Side-chain changes in a nanobody designed against a Daphnia protein

The target was the retrotransposon Copia-like N-terminal domain-containing protein from Daphnia.

Target sequence: MNSAHKDVSHIAKYDGANFSLWKLGLFVLLEQNDLIDVTTGVFTLPEQAGEEIDEDIEDGIEDWRRKDVRARGFILSTTELSQQRLLISCTTAHQMWRTLSAQHLEHAADNRLDVQARFYSY

Starting nanobody, numbered sequentially along the chain: QVQLVEYGGGSVQAGGYLRLSCVASGSISGILLTGWYRQAPGKERELVASITSLGSTRYADSVKGRFTISRDNAKNTVYLQMNSLKPEDTAVYYCAAFSVLGEVDLYWGQGTQVTVSS

A model of the two together, with the target as the first chain:
Amino acid sequence: MNSAHKDVSHIAKYDGANFSLWKLGLFVLLEQNDLIDVTTGVFTLPEQAGEEIDEDIEDGIEDWRRKDVRARGFILSTTELSQQRLLISCTTAHQMWRTLSAQHLEHAADNRLDVQARFYSY
Amino acid sequence: QVQLVEYGGGSVQAGGYLRLSCVASGSISGILLTGWYRQAPGKERELVASITSLGSTRYADSVKGRFTISRDNAKNTVYLQMNSLKPEDTAVYYCAAFSVLGEVDLYWGQGTQVTVSS
């Protein structure tokens, strides 16, 4: 085991109810590993265009792929199996992040409506 | 809450230069990445440059070697030095910040116009 696995094992795993705490721990890991840009979608997969291979674009594609794989690894290793089910169709770290953050927003809205419904059901 | 205000836009001739500033205020301790985006009329907003809290930078291919992003932590300010400006750089430039704190992850400034005449 390396120290990266050790550090991840101490991060609270996302269980669907602890988004804010999980987000804080995840983004510390991502920052330490220079993965903020790929995870937030600021760094997108470069595209080759034209008839010949541009070596600078190929270097960017390789860099993106290495960072994306690592970021997906951190997201998956810090989420419980029940939340990993939401990520089955995701192909990038950014898509995984957006999927979980969008799910959290939906659950927060539902909780607000449920509290209002109970209050007014008298 | 994070507020971002852009300064430094204006009109210049091709080959000229401008320096944009993005001043952050409010709950700024959670900002992990600040970026400059631009949007020309009829086009989608695109990344120009970004800088992480640890100083890692990224640039769009169209601006590499001409633009430089930097940060002054004492002033909570991120700069975009734009050299060798071209008419194709004409756009509204927006500052954006990603924050790990609070309910909203992404914050935008109001934008500043940059116009490069041929």

Every structure and binding effect described here was predicted by computation rather than measured.

The first trial combined L32I in the nanobody's CDR1 with S50L in CDR2. L32 rested against target F27 and I36, while S50 only grazed target V42. Here is what the pair did to the binder: it sharply lowered predicted affinity. No reliable binding pose emerged. Branching nearer the backbone at 32 or extra bulk at 50 may have spoiled the fit, and the starting design remained the parent sequence.

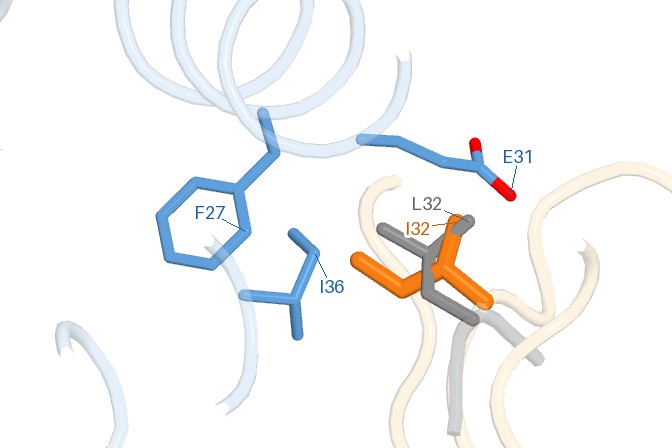
L32I, with the old side chain in gray, the new one in orange, and target F27, E31 and I36 in blue. Each close-up shows one of several predicted models, with close polar atoms joined by dashes; the text counts only contacts that most of the models share.

The second trial made the CDR3 change D105E, lengthening a side chain that formed a salt bridge with target K23. Following D105E, the modelled complex was about equally stable. Glutamate kept the bridge and also reached target W97, but the added contact apparently offered little, and the change was not kept.

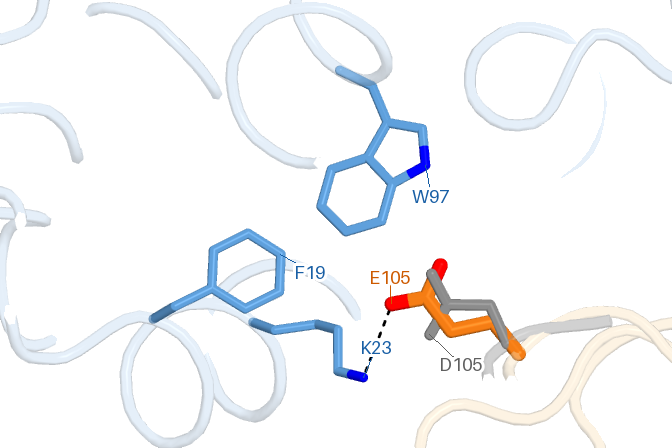
D105E with target F19, K23 and W97.

The third trial paired S53T and R58Q in CDR2. S53 hydrogen-bonded to target E31. R58 formed salt bridges with target D37 and D63, lay against F43 and sat near the like-charged K67. The predicted outcome was a severely destabilized complex, with no dependable pose. Neutral glutamine cannot form salt bridges, a plausible cause, although the threonine may have contributed.

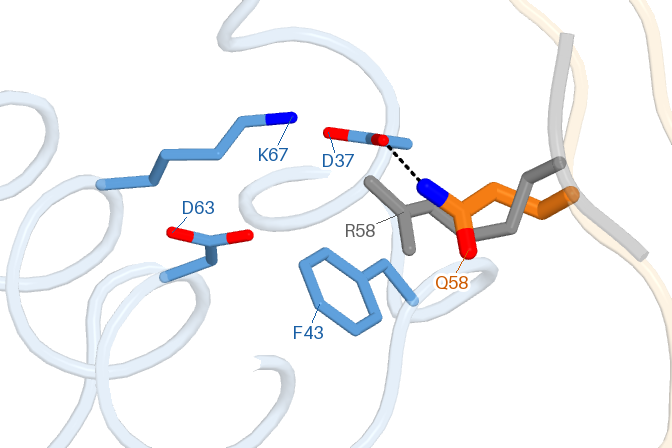
R58Q with target D37, F43, D63 and K67.

The fourth trial introduced L33D in CDR1 and V100I in CDR3. L33 touched target I36, D37 and V42. V100 contacted target K23, L24 and F27 and shared a backbone hydrogen bond with K23. Under these changes, predicted affinity went down steeply, and the binder could not be placed with confidence. A carboxylate beside target D37 and two hydrophobic residues was the likelier problem, though neither change was tested alone.

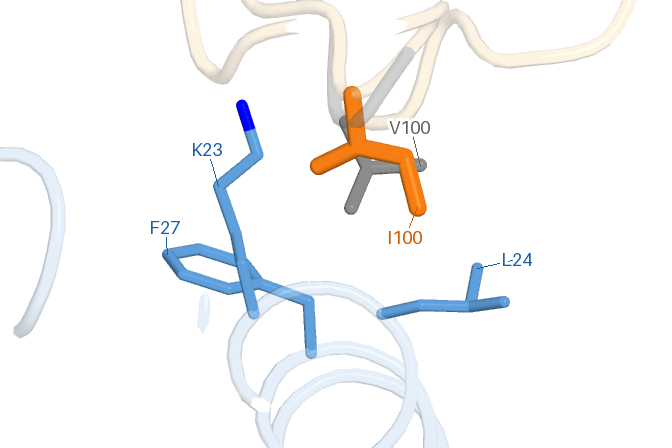
V100I laid onto the parent's pose, with target K23, L24 and F27.

The fifth trial, R58Y with V100Y, replaced both the arginine that bridged target D37 and D63 and the valine beside target K23, L24 and F27. When introduced into the binder, the two tyrosines greatly impaired predicted binding and left no clear pose. Lost charge at 58, crowding at 100, or both could have been responsible.

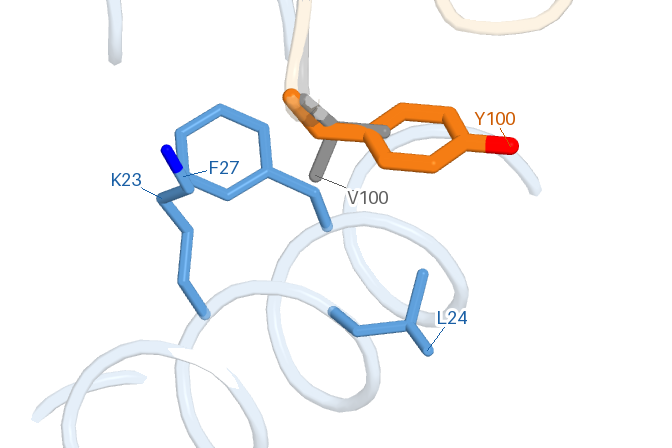
V100Y laid onto the parent's pose, with target K23, L24 and F27.

The sixth trial made the single change L33I, at the leucine touching target I36, D37 and V42. The substitution enhanced predicted affinity and entered the parent sequence. Isoleucine touched the same residues. Elsewhere, binder D61 came against target D56, and binder D105 lost its bridge to target K23. The contacts did not clearly explain the gain, but the branched shape of isoleucine may have fitted this patch better while keeping it hydrophobic.

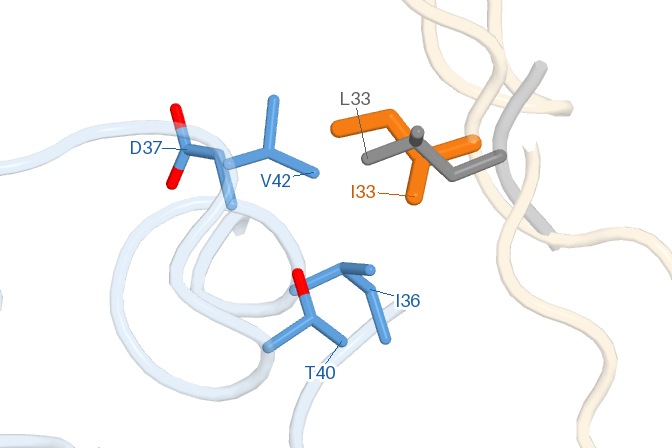
L33I with target I36, D37, T40 and V42.

The seventh trial combined L101I and D105S in CDR3. L101 had no lasting contact with the target, while D105 now formed a salt bridge with target R98. What these changes did was lower computed affinity by a wide margin, leaving the pose uncertain. Removing the charge that paired with R98 may have mattered, as may an effect of isoleucine on the loop's shape.

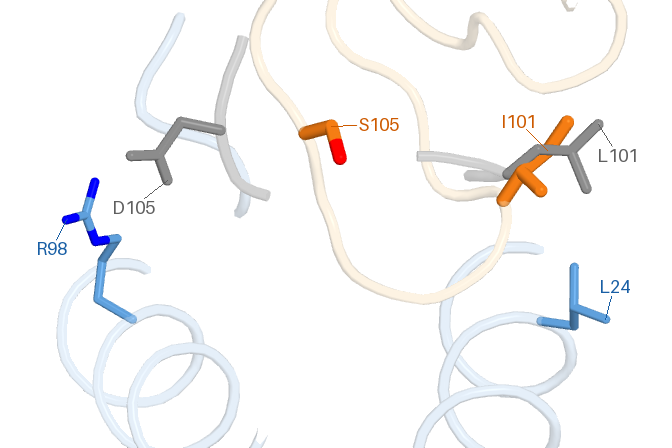
D105S and L101I laid onto the parent's pose, with target L24 and R98.

The eighth trial joined I28T in CDR1 to S53R in CDR2. I28 made no consistent target contact, and S53 hydrogen-bonded to target E31. Following these changes, the modelled complex was more stable, and both were carried forward. The pose shifted and R53 formed a salt bridge with E31, while T28 stayed unengaged. Pairing opposite charges was the more evident explanation, though a contribution from T28 could not be excluded.

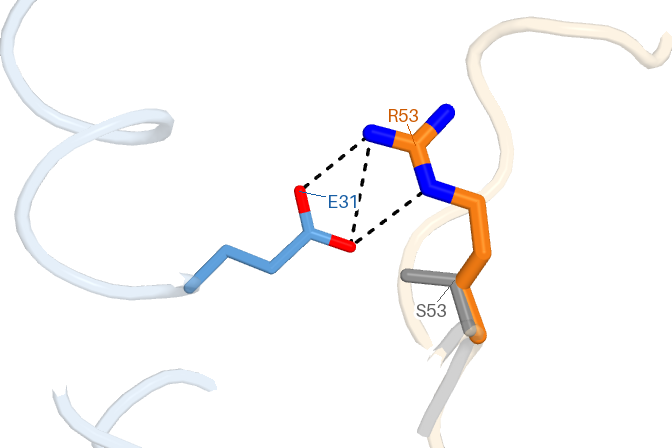
S53R with target E31.

The ninth trial tested L32D with the CDR2 change T52I. L32 lay on target F27 and I36, and T52 just brushed target D34. The outcome was a strong predicted destabilization, with no trustworthy pose. Burying a charge against hydrophobic side chains is usually costly, which made aspartate a reasonable suspect, but the loss of the threonine hydroxyl could also have counted.

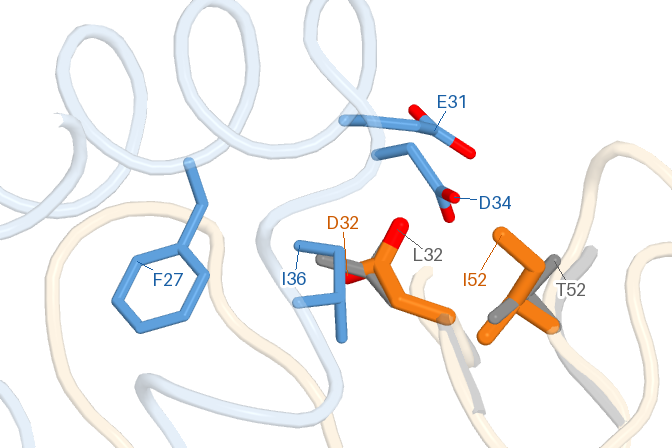
L32D and T52I laid onto the parent's pose, with target F27, E31, D34 and I36.

The tenth trial made R58V and V100Q. R58 still bridged target D37 and D63 beside F43, and V100 now touched target K23 and F27. Under this pair, expected affinity fell far below that of the parent sequence, and no pose was well defined. Valine lacked the reach and charge of arginine, while glutamine brought a polar group to a largely nonpolar contact. Either might have weakened the interface.

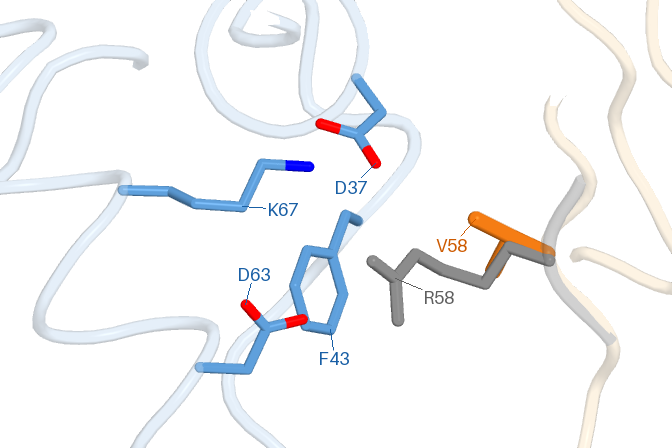
R58V laid onto the parent's pose, with target D37, F43, D63 and K67.

The eleventh trial combined L32F, at the contact with target F27 and I36, and R58D, at the bridges to target D37 and D63. When introduced together, they badly impaired predicted binding, and the binder found no convincing placement. Aspartate probably faced repulsion from the two acids, despite the nearby target K67, and phenylalanine may have been too large for the leucine's site.

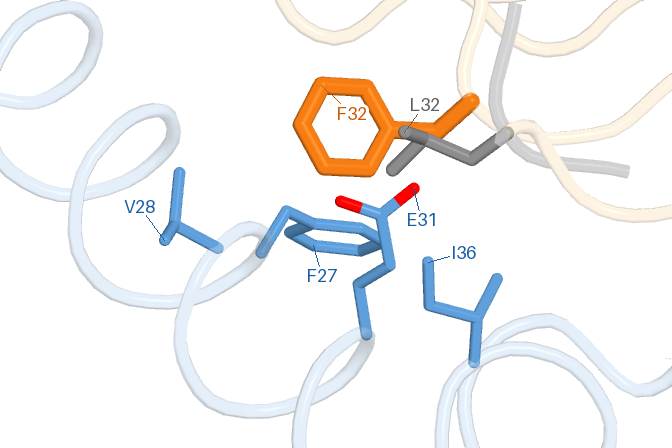
L32F with target F27, V28, E31 and I36.

The twelfth trial paired the reversion R53S with V100H. R53 held the salt bridge to target E31, and V100 rested on target K23 and F27. The substitutions reduced predicted affinity. Serine returned to a hydrogen bond with E31, and H100 made a backbone hydrogen bond with K23 without reproducing valine's packing. Giving up a charge pair and a hydrophobic contact together probably accounted for the decline.

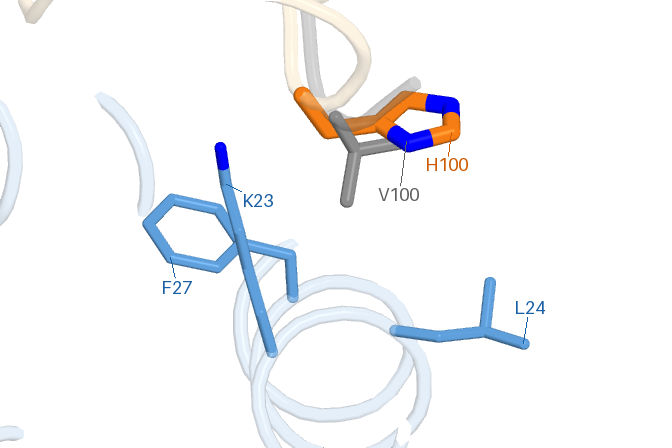
V100H with target K23, L24 and F27.

The thirteenth trial again made R53S opposite target E31, this time with I33Q at the contact with target I36, D37 and V42. Here the effect on the binder was a large drop in predicted affinity. Q33 still touched I36 and V42 and hydrogen-bonded to target T40, while S53 bonded to E31. Further hydrogen bonds linked binder S99 to target K23 and binder E103 to target H104. These polar contacts apparently could not replace a hydrophobic side chain and a salt bridge, perhaps because such groups already bond well to water.

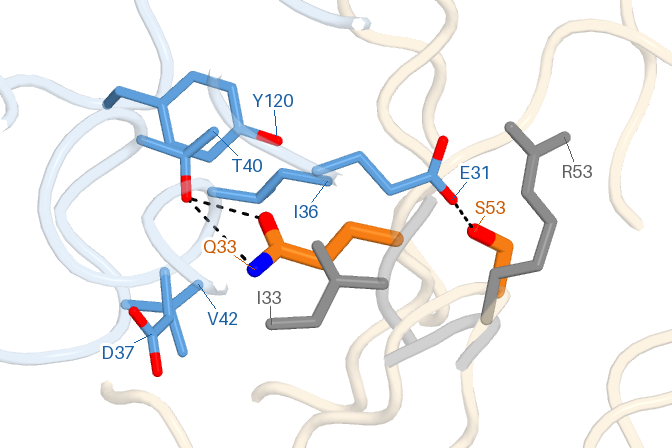
I33Q and R53S with target E31, I36, D37, T40, V42 and Y120.

The fourth­teenth trial made F98M alone, at a CDR3 residue whose ring lay against target F27 and T40. Following F98M, the modelled complex was much less stable. Methionine reached the same residues, although the pose shifted, so contact partners alone did not explain the loss. A flat, rigid ring may have braced the interface in a way that a flexible chain could not.

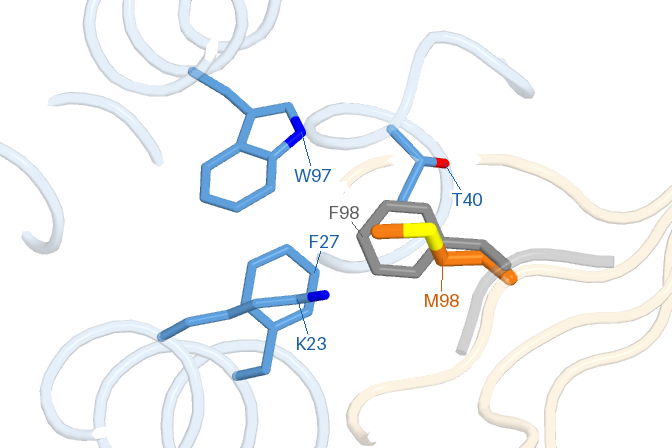
F98M with target K23, F27, T40 and W97.

The fifteenth trial combined T52A, at the faint contact with target D34, and F98L, at the ring touching target F27 and T40. The computed outcome was a destabilized complex, though less severely so than with methionine. A52 had no steady partner, and L98 kept only T40. Binder L47 lost target V42 and binder V100 lost target K23, while binder G102, E103 and V104 gained contacts with target K23, L105 and F27, respectively. Those new CDR3 contacts may have partly offset the missing ring.

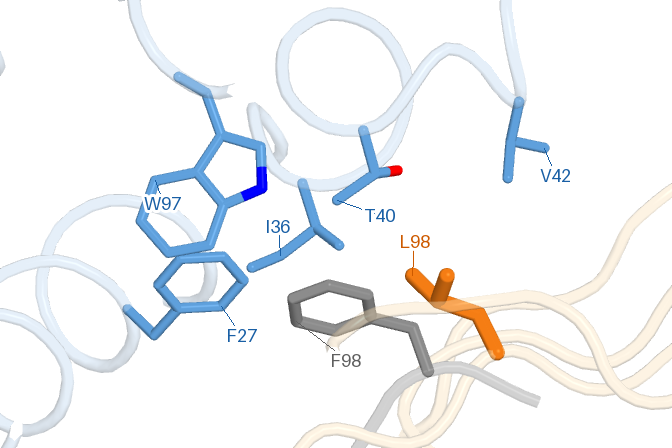
F98L with target F27, I36, T40, V42 and W97.

The sixteenth trial, F98A, cut the same ring beside target F27 and T40 down to a methyl group. Under F98A, predicted affinity went down greatly. Alanine touched only T40 and the pose shifted, bringing binder V104 to target S101, binder L106 to target V42, and binder D105 into a salt bridge with target R98. These gains did not appear to compensate, again suggesting that the site favored an aromatic ring.

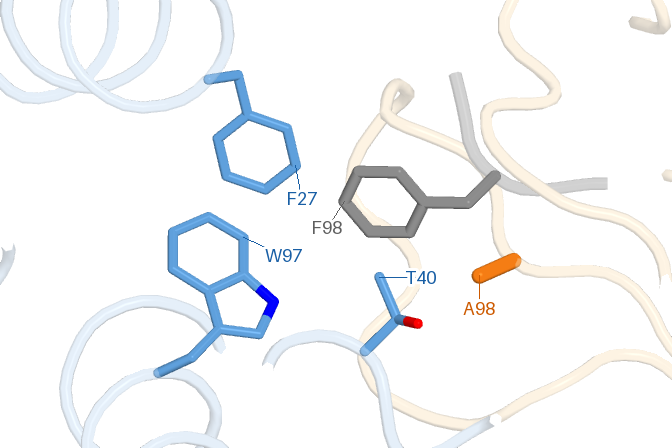
F98A with target F27, T40 and W97.

The seventeenth trial introduced S29F in CDR1 and L106F in CDR3, where neither original residue steadily touched the target. When placed in the binder, the two phenylalanines improved predicted binding, and both joined the parent sequence. F106 settled against target T40 and V42, binder G102 gained a backbone hydrogen bond with target K23, and F29 found no lasting partner. The ring at 106 probably extended the hydrophobic interface, although its effect was not isolated.

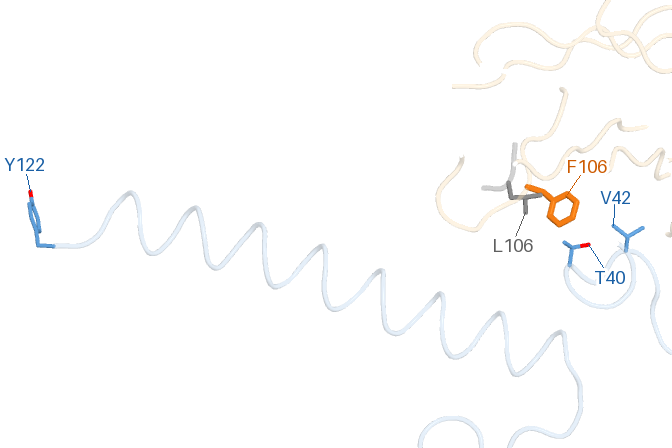
L106F with target T40, V42 and Y122.

The eighteenth trial made L32H and F98L. L32 contacted target F27 and I36, and F98 now lay against target F27, T40 and W97. The substitutions strongly reduced predicted affinity. In a shifted pose, H32 hydrogen-bonded to target E31 and touched I36, while L98 retained only T40. Binder V100 no longer packed against target K23 or L24, and binder F106 lost target T40. Both changed residues had let go of F27, which likely loosened the surrounding interface.

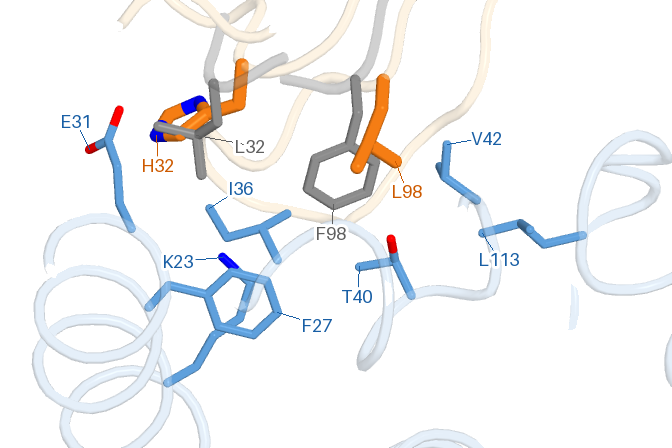
F98L and L32H with target K23, F27, E31, I36, T40, V42 and L113.

The best design was therefore the one from the seventeenth trial. It carried I28T, S29F, L33I, S53R and L106F, had a confidently modelled interface, and was predicted to bind far better than the starting nanobody.

Final sequence: QVQLVEYGGGSVQAGGYLRLSCVASGSTFGILITGWYRQAPGKERELVASITRLGSTRYADSVKGRFTISRDNAKNTVYLQMNSLKPEDTAVYYCAAFSVLGEVDFYWGQGTQVTVSS

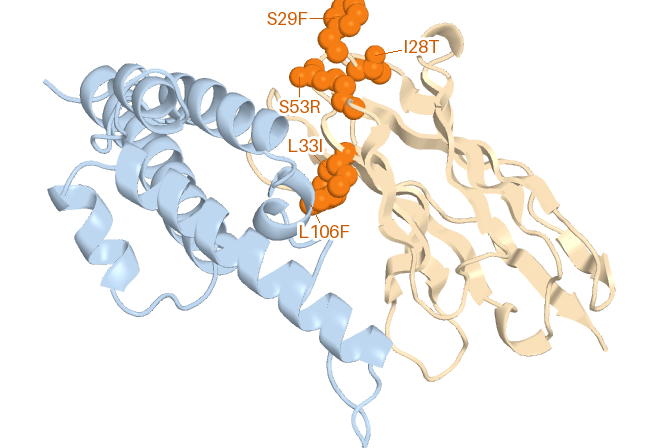
The whole final complex, with the target in pale blue, the binder in pale orange and the side chains that differ from the start as orange spheres.

The predictions favored a binder that covered target F27, I36, T40, V42 and W97 with well-fitted hydrophobic side chains. The clearest evidence, from single changes, supported phenylalanine at binder position 98 and isoleucine over leucine at 33. Leucine at 32, valine at 100 and phenylalanine at 106 were supported only by paired changes. Framework L47 added a contact with target V42, and binder V100 and G102 held target K23 through backbone hydrogen bonds.

Beside that patch, the predictions favored positive charge opposite the target's acids: arginine at binder position 58 for D37 and D63, and arginine at 53 for E31, with binder L54 also touching E31 and binder S56 bonding to target D34. They disfavored designs that put acidic or polar residues at 32 or 33, replaced R58 or enlarged V100, although each of these came with a second change. They also disfavored every nonaromatic replacement tried for F98, even when new contacts formed elsewhere.